Scientist: The target is the non-canonical purine NTP pyrophosphatase from Candidatus Nanoperiomorbus periodonticus.

Target sequence: MVMDSGLFIEELKGFPGIYTKYALDTVGIKRIIEMLNDNFRAYTKRTVVYHDGSVTKAFTSEIWGDLVREPQGDNGRNYDKYFIPDGDDKTIAEMSDDEKSAMIAPVWRELAKWIQRVQSEV

Starting minibinder: MTKKEQIKENYEIMKIIKNFLKRKRKKFKKLSPEEQKKYGFDEFDPSEDKKLFLKNSLRLFKELQ

Predicted starting complex, target first:
Amino acid sequence: MVMDSGLFIEELKGFPGIYTKYALDTVGIKRIIEMLNDNFRAYTKRTVVYHDGSVTKAFTSEIWGDLVREPQGDNGRNYDKYFIPDGDDKTIAEMSDDEKSAMIAPVWRELAKWIQRVQSEV
Amino acid sequence: MTKKEQIKENYEIMKIIKNFLKRKRKKFKKLSPEEQKKYGFDEFDPSEDKKLFLKNSLRLFKELQ
């Protein structure tokens, strides 16, 4: 089972998207954000893929928010210091581990629902 | 939904996923070496988000007790 996440920036037409790790490892998040002028809207997309040799299932969750130019917080990596999710007033990196768990729960909930359906149909 | 109900839900989610993966891991270990090659042995690469969710859901539930 594999989970992957990416940052999709609206003004950049979804860049870096699926290339987020590569873009952050080469250009860096700060320089990417410096490209932005008027639109700081972005979303993070988390995808969980289950595969067991016979079944492949994918579950996706998107979290919209705003990028900031200055990093805030110390509890995170990648773009976590620069992304404020909608409904929150702080970056992911300013969140406690408990707050982060609540934020990412939806994709895991969908996986659990699928597991329960498969088990009940047996 | 209350904070207590959310914590309990996350614990149930964690338990469902953990038990399911445990069963699938047992089945994988019973496969022949040729079948394991075809299945593609990825160590279940625990993303930081997966580790975070599973560990914290159990801890928060225990703290409620």
């Amino acid at each position: 089972m594999v989970m992957d996440s990416g940052l999709f920036i609206e003004e950049l037409k979804g860049f870096p998207g699926i290339y987020t790790k590569y873009a952050l490892d080469t250009v860096g998040i700060k320089r990417i954000i410096e490209m932005l002028n008027d639109n700081f809207r972005a979303y993070t997309k988390r995808t969980v893929v289950y595969h067991d040799g016979s079944v492949t299932k994918a579950f996706t969750s998107e979290i919209w928010g705003d990028l900031v130019r200055e990093p805030q917080g110390d509890n995170g990596r990648n773009y976590d210091k620069y992304f404020i999710p909608d409904g929150d007033d702080k970056t992911i990196a300013e969140m406690s581990d408990d707050e982060k768990s609540a934020m990412i729960a939806p994709v895991w909930r969908e996986l659990a629902k699928w597991i329960q359906r498969v088990q009940s149909e047996v | 939904m209350t904070k207590k109900e959310q914590i309990k839900e996350n614990y149930e989610i964690m338990k469902i996923i953990k038990n399911f993966l445990k069963r699938k891991r047992k089945k994988f270990k019973k496969l022949s070496p040729e079948e394991q090659k075809k299945y593609g042995f990825d160590e279940f690469d625990p993303s930081e988000d997966k580790k975070l969710f599973l560990k914290n859901s159990l801890r928060l539930f225990k703290e409620l007790q």

Colleague: Every structure and every change in binding here is a prediction, not a measurement.

Scientist: E9, in the binder's first helix, forms a salt bridge with the target's R109. Does E9Q improve binding over the starting sequence?

Colleague: No, predicted binding declines. The mutant has no reliable pose, so its contacts are unknown. Glutamine is about the size of glutamate but neutral, which suggests that the negative charge matters opposite this arginine.

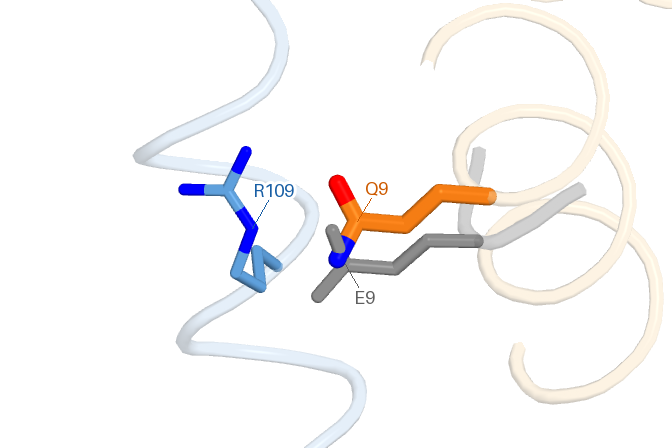
E9Q beside the target's R109, with the old side chain in gray, the new one in orange and target residues in blue. Throughout, dashed lines are the polar contacts of just the one model drawn; the text goes by what most predictions agree on, which may be fewer bonds.

Scientist: I13, a turn along that helix, rests against the target's W108, R109 and A112. Would I13M be a stronger or a weaker candidate?

Colleague: Weaker, the predictions say, and again the binder's placement is uncertain. Methionine is still hydrophobic, but it is longer and more flexible, and may fill this spot less neatly than compact isoleucine.

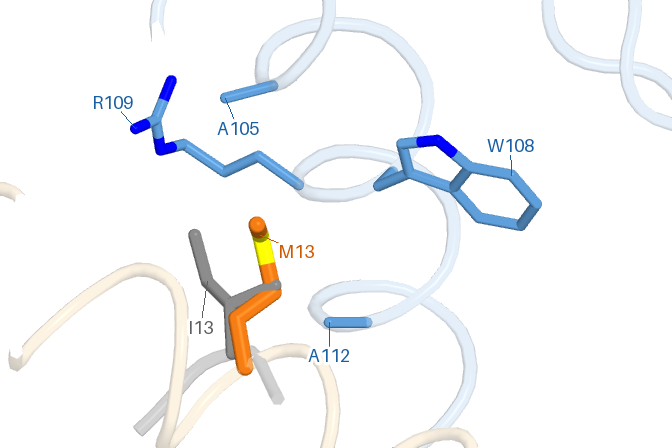
I13M with the target's A105, W108, R109 and A112.

Scientist: F20, also in the first helix, lies against the target's Y50, W114 and I115. In the third helix, L52 touches the target's D97 and K100, and L60 its D98. Would F20N, L52T and L60V together hurt the binder's grip?

Colleague: Yes, they are predicted to weaken it greatly, leaving no trustworthy pose. Asparagine gives up a ring facing a largely hydrophobic patch, while threonine and valine are shorter than leucine and less favorable in helices. Any of these could contribute.

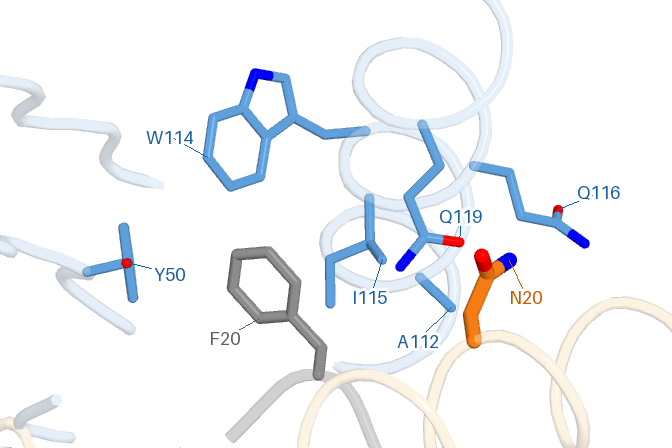
F20N, with the mutant laid onto the parent's pose, near the target's Y50, W114 and I115.

Scientist: In the binder's loop before the third helix, E43 has no consistent target contact and S47 only grazes the target's M3. Is E43D with S47P likely to be harmful?

Colleague: No, the pair is predicted to be beneficial, and this mutant becomes the parent sequence. D43 makes backbone hydrogen bonds with the target's M1, and P47 sits against its M1 and M3. The binder's F44 loses touch with M1, and its N56 loses a hydrogen bond to the target's S101. Proline may stiffen the loop in a useful shape, though the substitutions can't be credited separately.

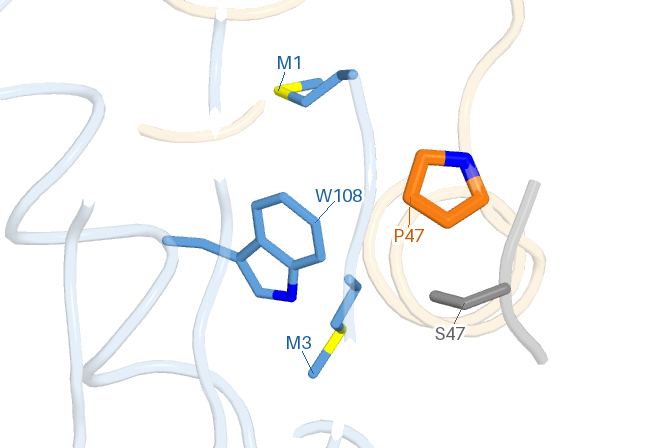
S47P with the target's M1, M3 and W108.

Scientist: With P47 now against those target methionines, does binding go down after P47W?

Colleague: Yes, predicted binding goes down, and no dependable pose emerges. Tryptophan offers more hydrophobic surface, but it may be too bulky here, and it removes proline's restraint on the backbone.

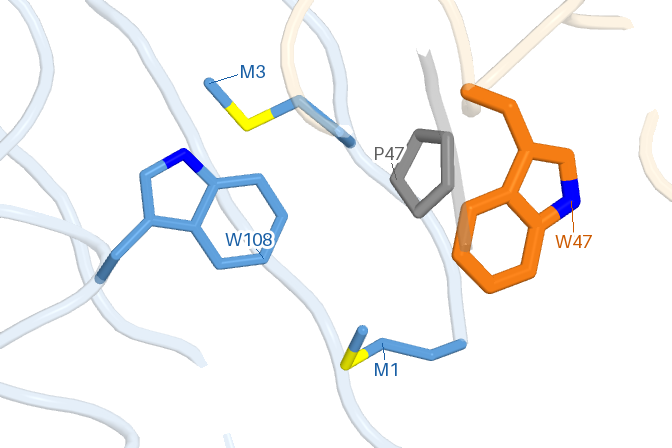
P47W with the target's M1, M3 and W108.

Scientist: The loop's Y39 touches the target's D52 and G53, hydrogen bonding to the D52 backbone. In the third helix, D49 contacts the target's M3 and I104 and pairs with its R46, while K50 lies on its M1 and W108. Tighter or looser after Y39F, D49S and K50F?

Colleague: Much tighter, by prediction, so this is the new parent sequence. F39 keeps contact with D52, S49 with M3 and F50 with W108, though the hydrogen bond and salt bridge are gone. The binder's I17 also reaches the target's I115, and F44 meets its Y50 and D52, while L21 leaves Y50. Removing charges from beside hydrophobic residues and setting a ring against tryptophan plausibly help, but no substitution is isolated.

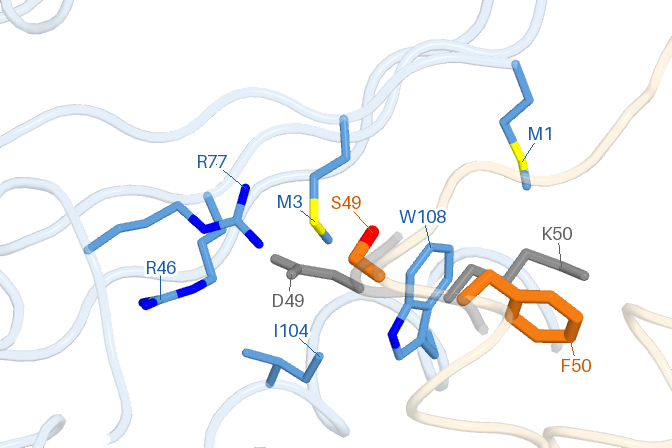
D49S and K50F with the target's M1, M3, R46, I104 and W108.

Scientist: Back to I13, against the target's W108, R109 and A112. Does I13F improve on the parent sequence?

Colleague: No, predicted binding declines sharply. F13 touches R109, A112 and K113 but misses W108. The binder's I17 also loses the target's I115, and N56 no longer rests against its D97. The ring seems too large for isoleucine's place and may disturb the fit further away.

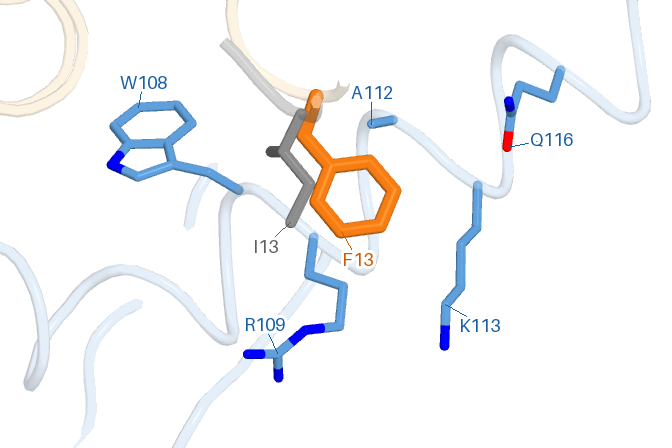
I13F with the target's W108, R109, A112 and K113.

Scientist: The binder's F39 rests on the target's D52. Is F39L a stronger or a weaker candidate?

Colleague: Neither; it is predicted to be equivalent, so the parent sequence stays. L39 touches the neighboring G53 instead. This contact with a target loop apparently doesn't require an aromatic ring.

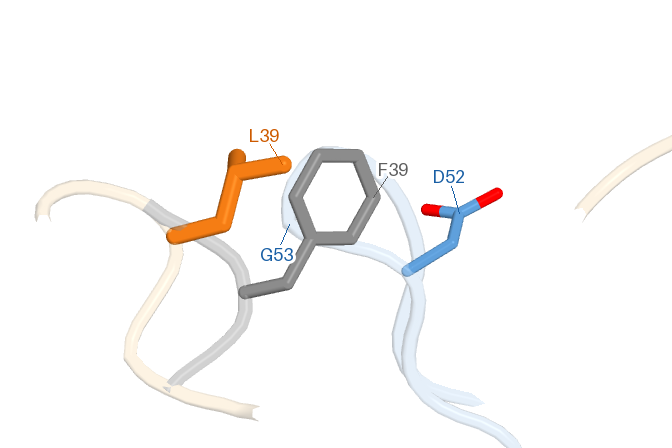
F39L with the target's D52 and G53.

Scientist: The binder's L52 now touches only the target's D97. Would L52F hurt the grip?

Colleague: No, it is expected to improve it, and F52 is carried forward. The ring spreads across the target's D97, K100, S101 and I104, although the binder's N56 loses its hydrogen bond to the D97 backbone. Even polar residues have carbon stretches to lean on, and covering those along with I104 probably explains the gain.

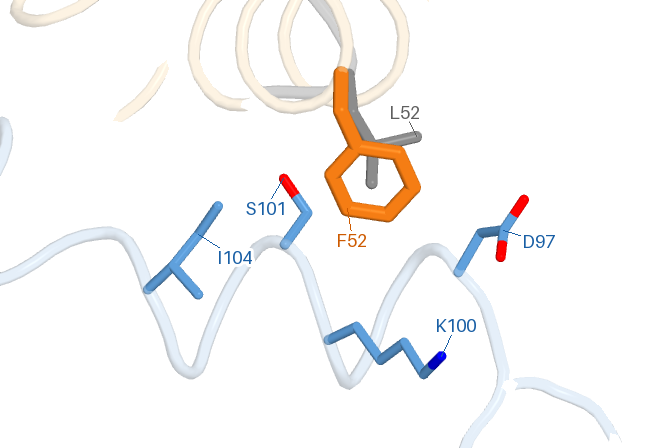
L52F with the target's D97, K100, S101 and I104.

Scientist: F52 covers that patch, and the binder's R59, further down the helix, forms a salt bridge with the target's D98. Is F52H with R59D likely to be harmful?

Colleague: Yes, very harmful in the predictions. Neither new residue holds a lasting contact, and N56 slips off the target's S101, although the binder's K3 now pairs with D98. Histidine is smaller and more polar than phenylalanine, and D59 would bring a like charge toward D98. Either could account for the loss.

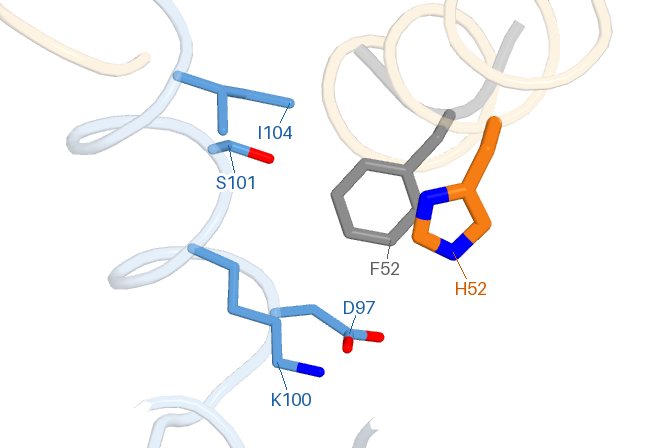
F52H with the target's D97, K100, S101 and I104.

Scientist: The binder's E9 pairs with the target's R109, and P47 leans on its M1. Does binding go down after E9R and P47K?

Colleague: Yes, the predicted drop is large. R9 touches R109, putting positive charges close together. K47 still reaches M1, but the binder's D42 loses a hydrogen bond to that residue's backbone. Repulsion and a slacker loop are both plausible, and fit the earlier single substitutions at these positions.

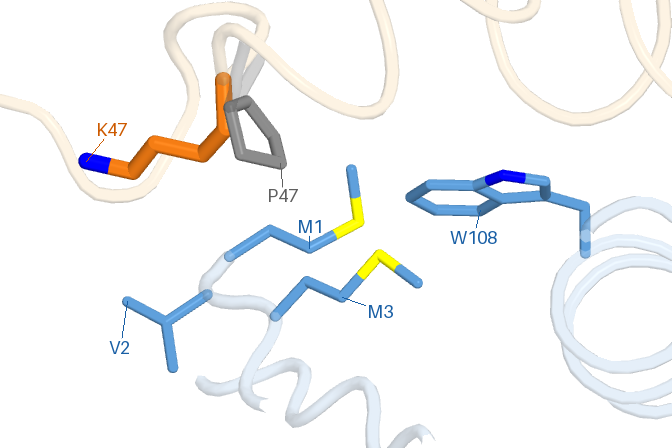
P47K with the target's M1, V2, M3 and W108.

Scientist: In the first helix, I17 nestles among the target's W108, L111, A112 and I115, and R23 just brushes its Q119. L60 touches the target's D98. Tighter or looser with I17A, R23W and L60G?

Colleague: Predicted to be far looser. A17 only skims L111 and I115, and W23 and G60 make no regular contact. A few contacts appear elsewhere, such as the binder's L21 with the target's Y50, while D42 loses M1 and N56 loses S101. Alanine probably leaves a hydrophobic gap, and glycine may fray the helix, but their shares of the loss are unknown.

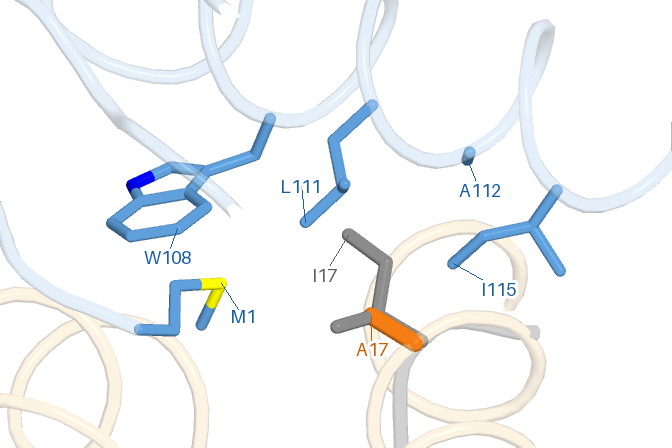
I17A with the target's W108, L111, A112 and I115.

Scientist: I13 contacts the target's W108, R109 and A112, F39 its D52 and G53, and the binder's F53 its A105 and W108. Do I13Q, F39M and F53L together improve binding?

Colleague: No, predicted binding is on a par, and the parent sequence stays. Q13 keeps R109 and A112, M39 keeps D52, and L53 adds S101 and I104. The binder's M14 and P47 reach W108 and N56 hydrogen bonds to the target's D98, but the E9 salt bridge is among the contacts lost. Gains may offset losses, so this doesn't show that glutamine alone is harmless at 13.

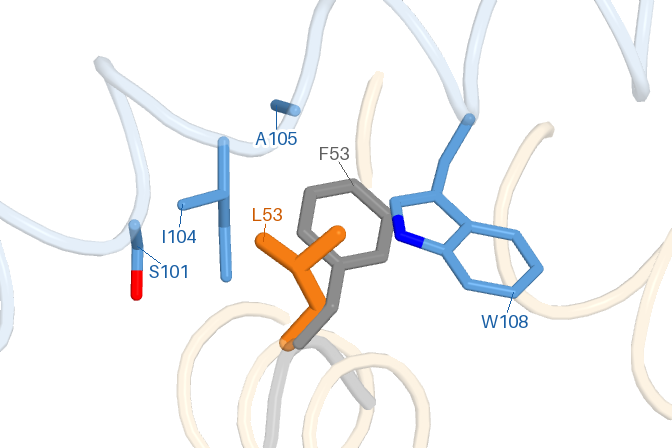
F53L with the target's S101, I104, A105 and W108.

Scientist: The binder's N10 lightly touches the target's A105 and R109, and I17 sits among its W108, L111, A112 and I115. Is N10D with I17M stronger or weaker?

Colleague: Much weaker, according to the predictions. D10 forms a salt bridge with R109, but E9 loses its own. M17 no longer reaches I115, while the binder's I13 loses W108 and I16 loses A112. The new salt bridge seems merely to replace the old one, and the hydrophobic fit may suffer, though the blame can't be divided.

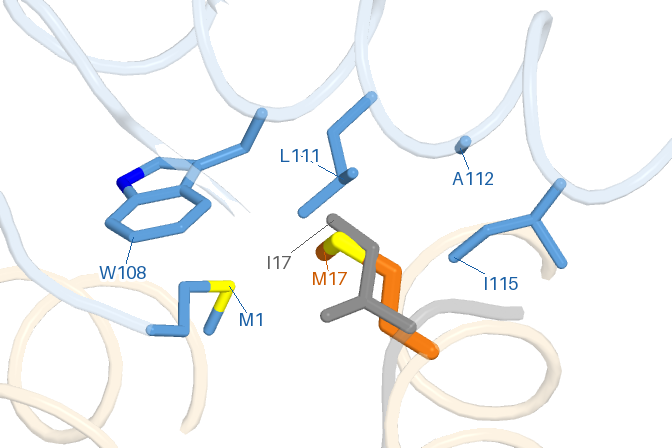
I17M with the target's W108, L111, A112 and I115.

Scientist: The loop's P47 rests against the target's M1. Would P47F hurt the grip?

Colleague: Yes, it is predicted to weaken binding greatly. F47 finds no stable contact, and the binder's D42 loses its hydrogen bond to the M1 backbone. As with tryptophan, extra hydrophobic bulk apparently can't replace the shape proline gives the loop.

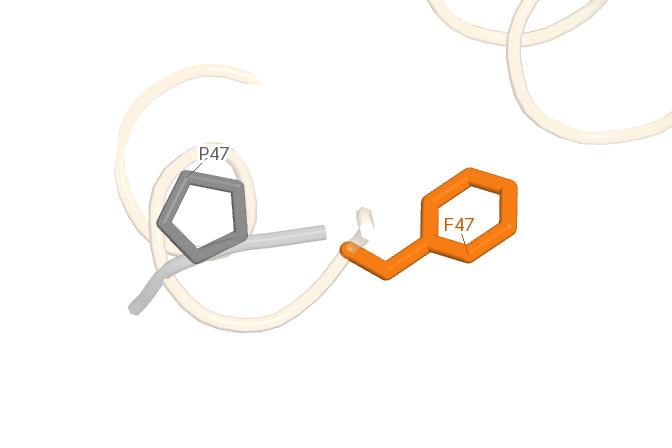
P47F, with the old binder laid onto the new pose and no target residue close enough to draw.

Scientist: Is E9D likely to be harmful, given the salt bridge between the binder's E9 and the target's R109?

Colleague: No, it is predicted to be neutral, and E9 stays. The shorter aspartate still pairs with R109. Set beside the glutamine and arginine mutants, this suggests that charge matters more than length here.

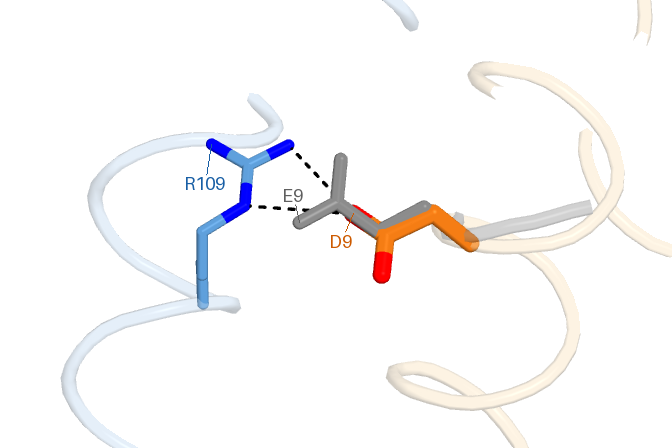
E9D with the target's R109.

Scientist: F20 lies against the target's Y50, W114 and I115, and F39 against its D52 and G53. Does binding go down after F20W and F39K?

Colleague: No, predicted binding stays level, so neither is kept. W20 retains those contacts, hydrogen bonds to Y50 and extends to V118 and Q119, while K39 only grazes D52 and G53. Elsewhere, the binder's L21 and D42 lose the target's M1, F50 gains it, and F41 meets D52. A larger ring seems to fit at 20, though any benefit could be hidden by the other changes.

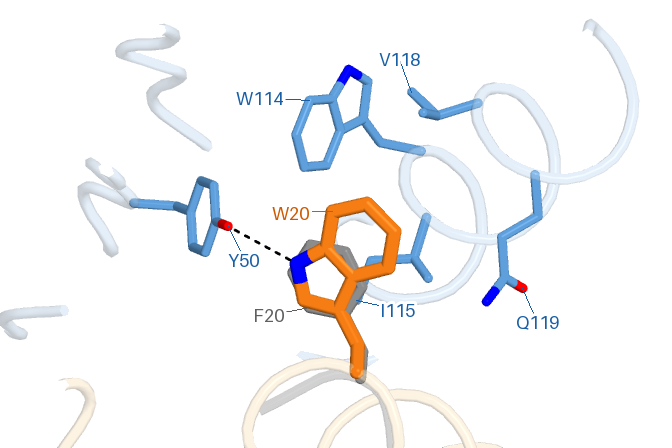
F20W with the target's Y50, W114, I115, V118 and Q119.

Scientist: The loop's F44 touches the target's Y50 and D52. Tighter or looser after F44L?

Colleague: Tighter in the predictions, making this the parent sequence. L44 keeps only D52, but the binder's L21 moves from the target's M1 to its Y50, and K38 reaches its G53. The binder's D42 now hydrogen bonds to M1 backbone to backbone. The smaller side chain may let its neighbors settle better, since its own contacts don't explain the gain.

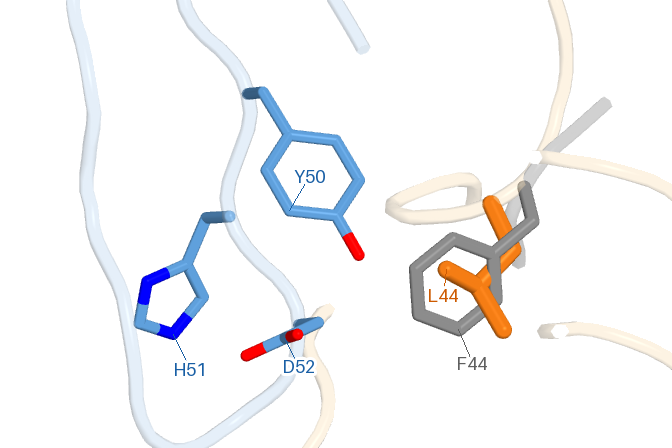
F44L with the target's Y50, H51 and D52.

Scientist: The binder's K24 forms a salt bridge with the target's D52, P47 covers its M1, V2 and M3, and F50 lies on its W108. Do K24R, P47V and F50Y improve on the parent sequence?

Colleague: No, predicted binding declines steeply. R24 keeps the salt bridge and hydrogen bonds to the target's Y50. V47 trades M3 for W108, the binder's Y50 touches M1 and W108, and K38 loses G53. These contacts don't explain such a drop. Losing proline would fit the other position 47 mutants, but the other substitutions may contribute.

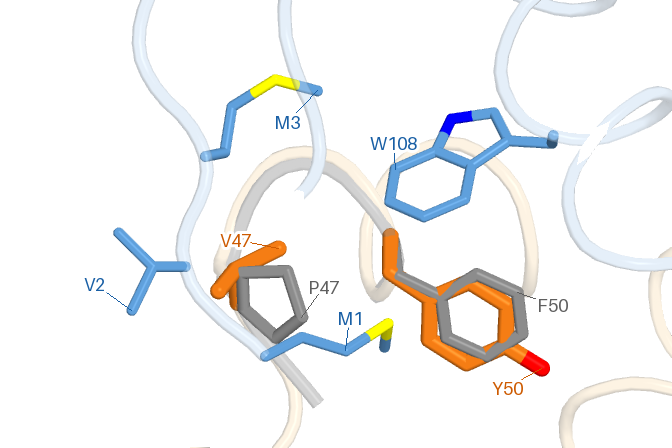
P47V and F50Y with the target's M1, V2, M3 and W108.

Scientist: Which design comes out best overall?

Colleague: The one carrying Y39F, E43D, F44L, S47P, D49S, K50F and L52F. It has a confidently modelled interface and is predicted to bind far better than the start.

Final sequence: MTKKEQIKENYEIMKIIKNFLKRKRKKFKKLSPEEQKKFGFDDLDPPESFKFFLKNSLRLFKELQ

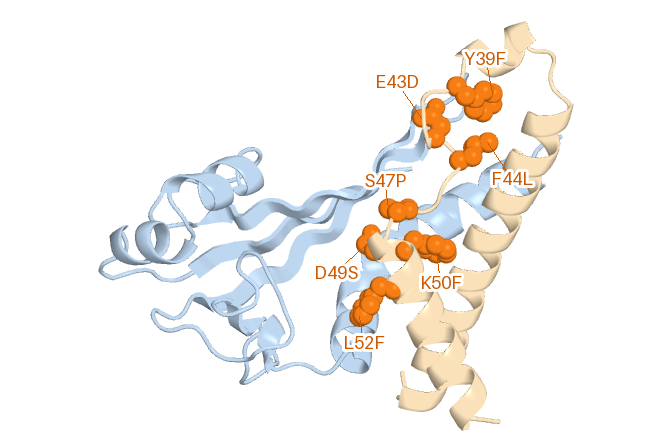
The final complex, with the target in pale blue, the binder in pale orange and side chains that differ from the start as orange spheres.

Scientist: So what does this target want from a binder?

Colleague: The predictions favor a close hydrophobic fit along the target helix bearing W108, L111, A112 and I115. The binder supplies it with isoleucines at 13, 16 and 17 and a large ring at 20. From the third helix, they favor phenylalanine at 52 over the target's D97 to I104 patch, with F50 and F53 against W108 and a small, neutral S49 by M3, although 49 and 50 only improve as part of a group.

Around that core, they favor an acid at 9 facing the target's R109, and the best design keeps K24 and R59 opposite its D52 and D98. In the loop, they favor proline at 47 and leucine at 44, with the backbone of residues 42, 43 and 45 hydrogen bonding to the target's M1. Position 39 appears tolerant.

They disfavor replacing that proline, putting methionine or phenylalanine at 13, and removing the negative charge at 9. Mutants that shrink 17 or 20, make 52 polar or reverse the charge at 59 also fare badly in the predictions, though always alongside other substitutions.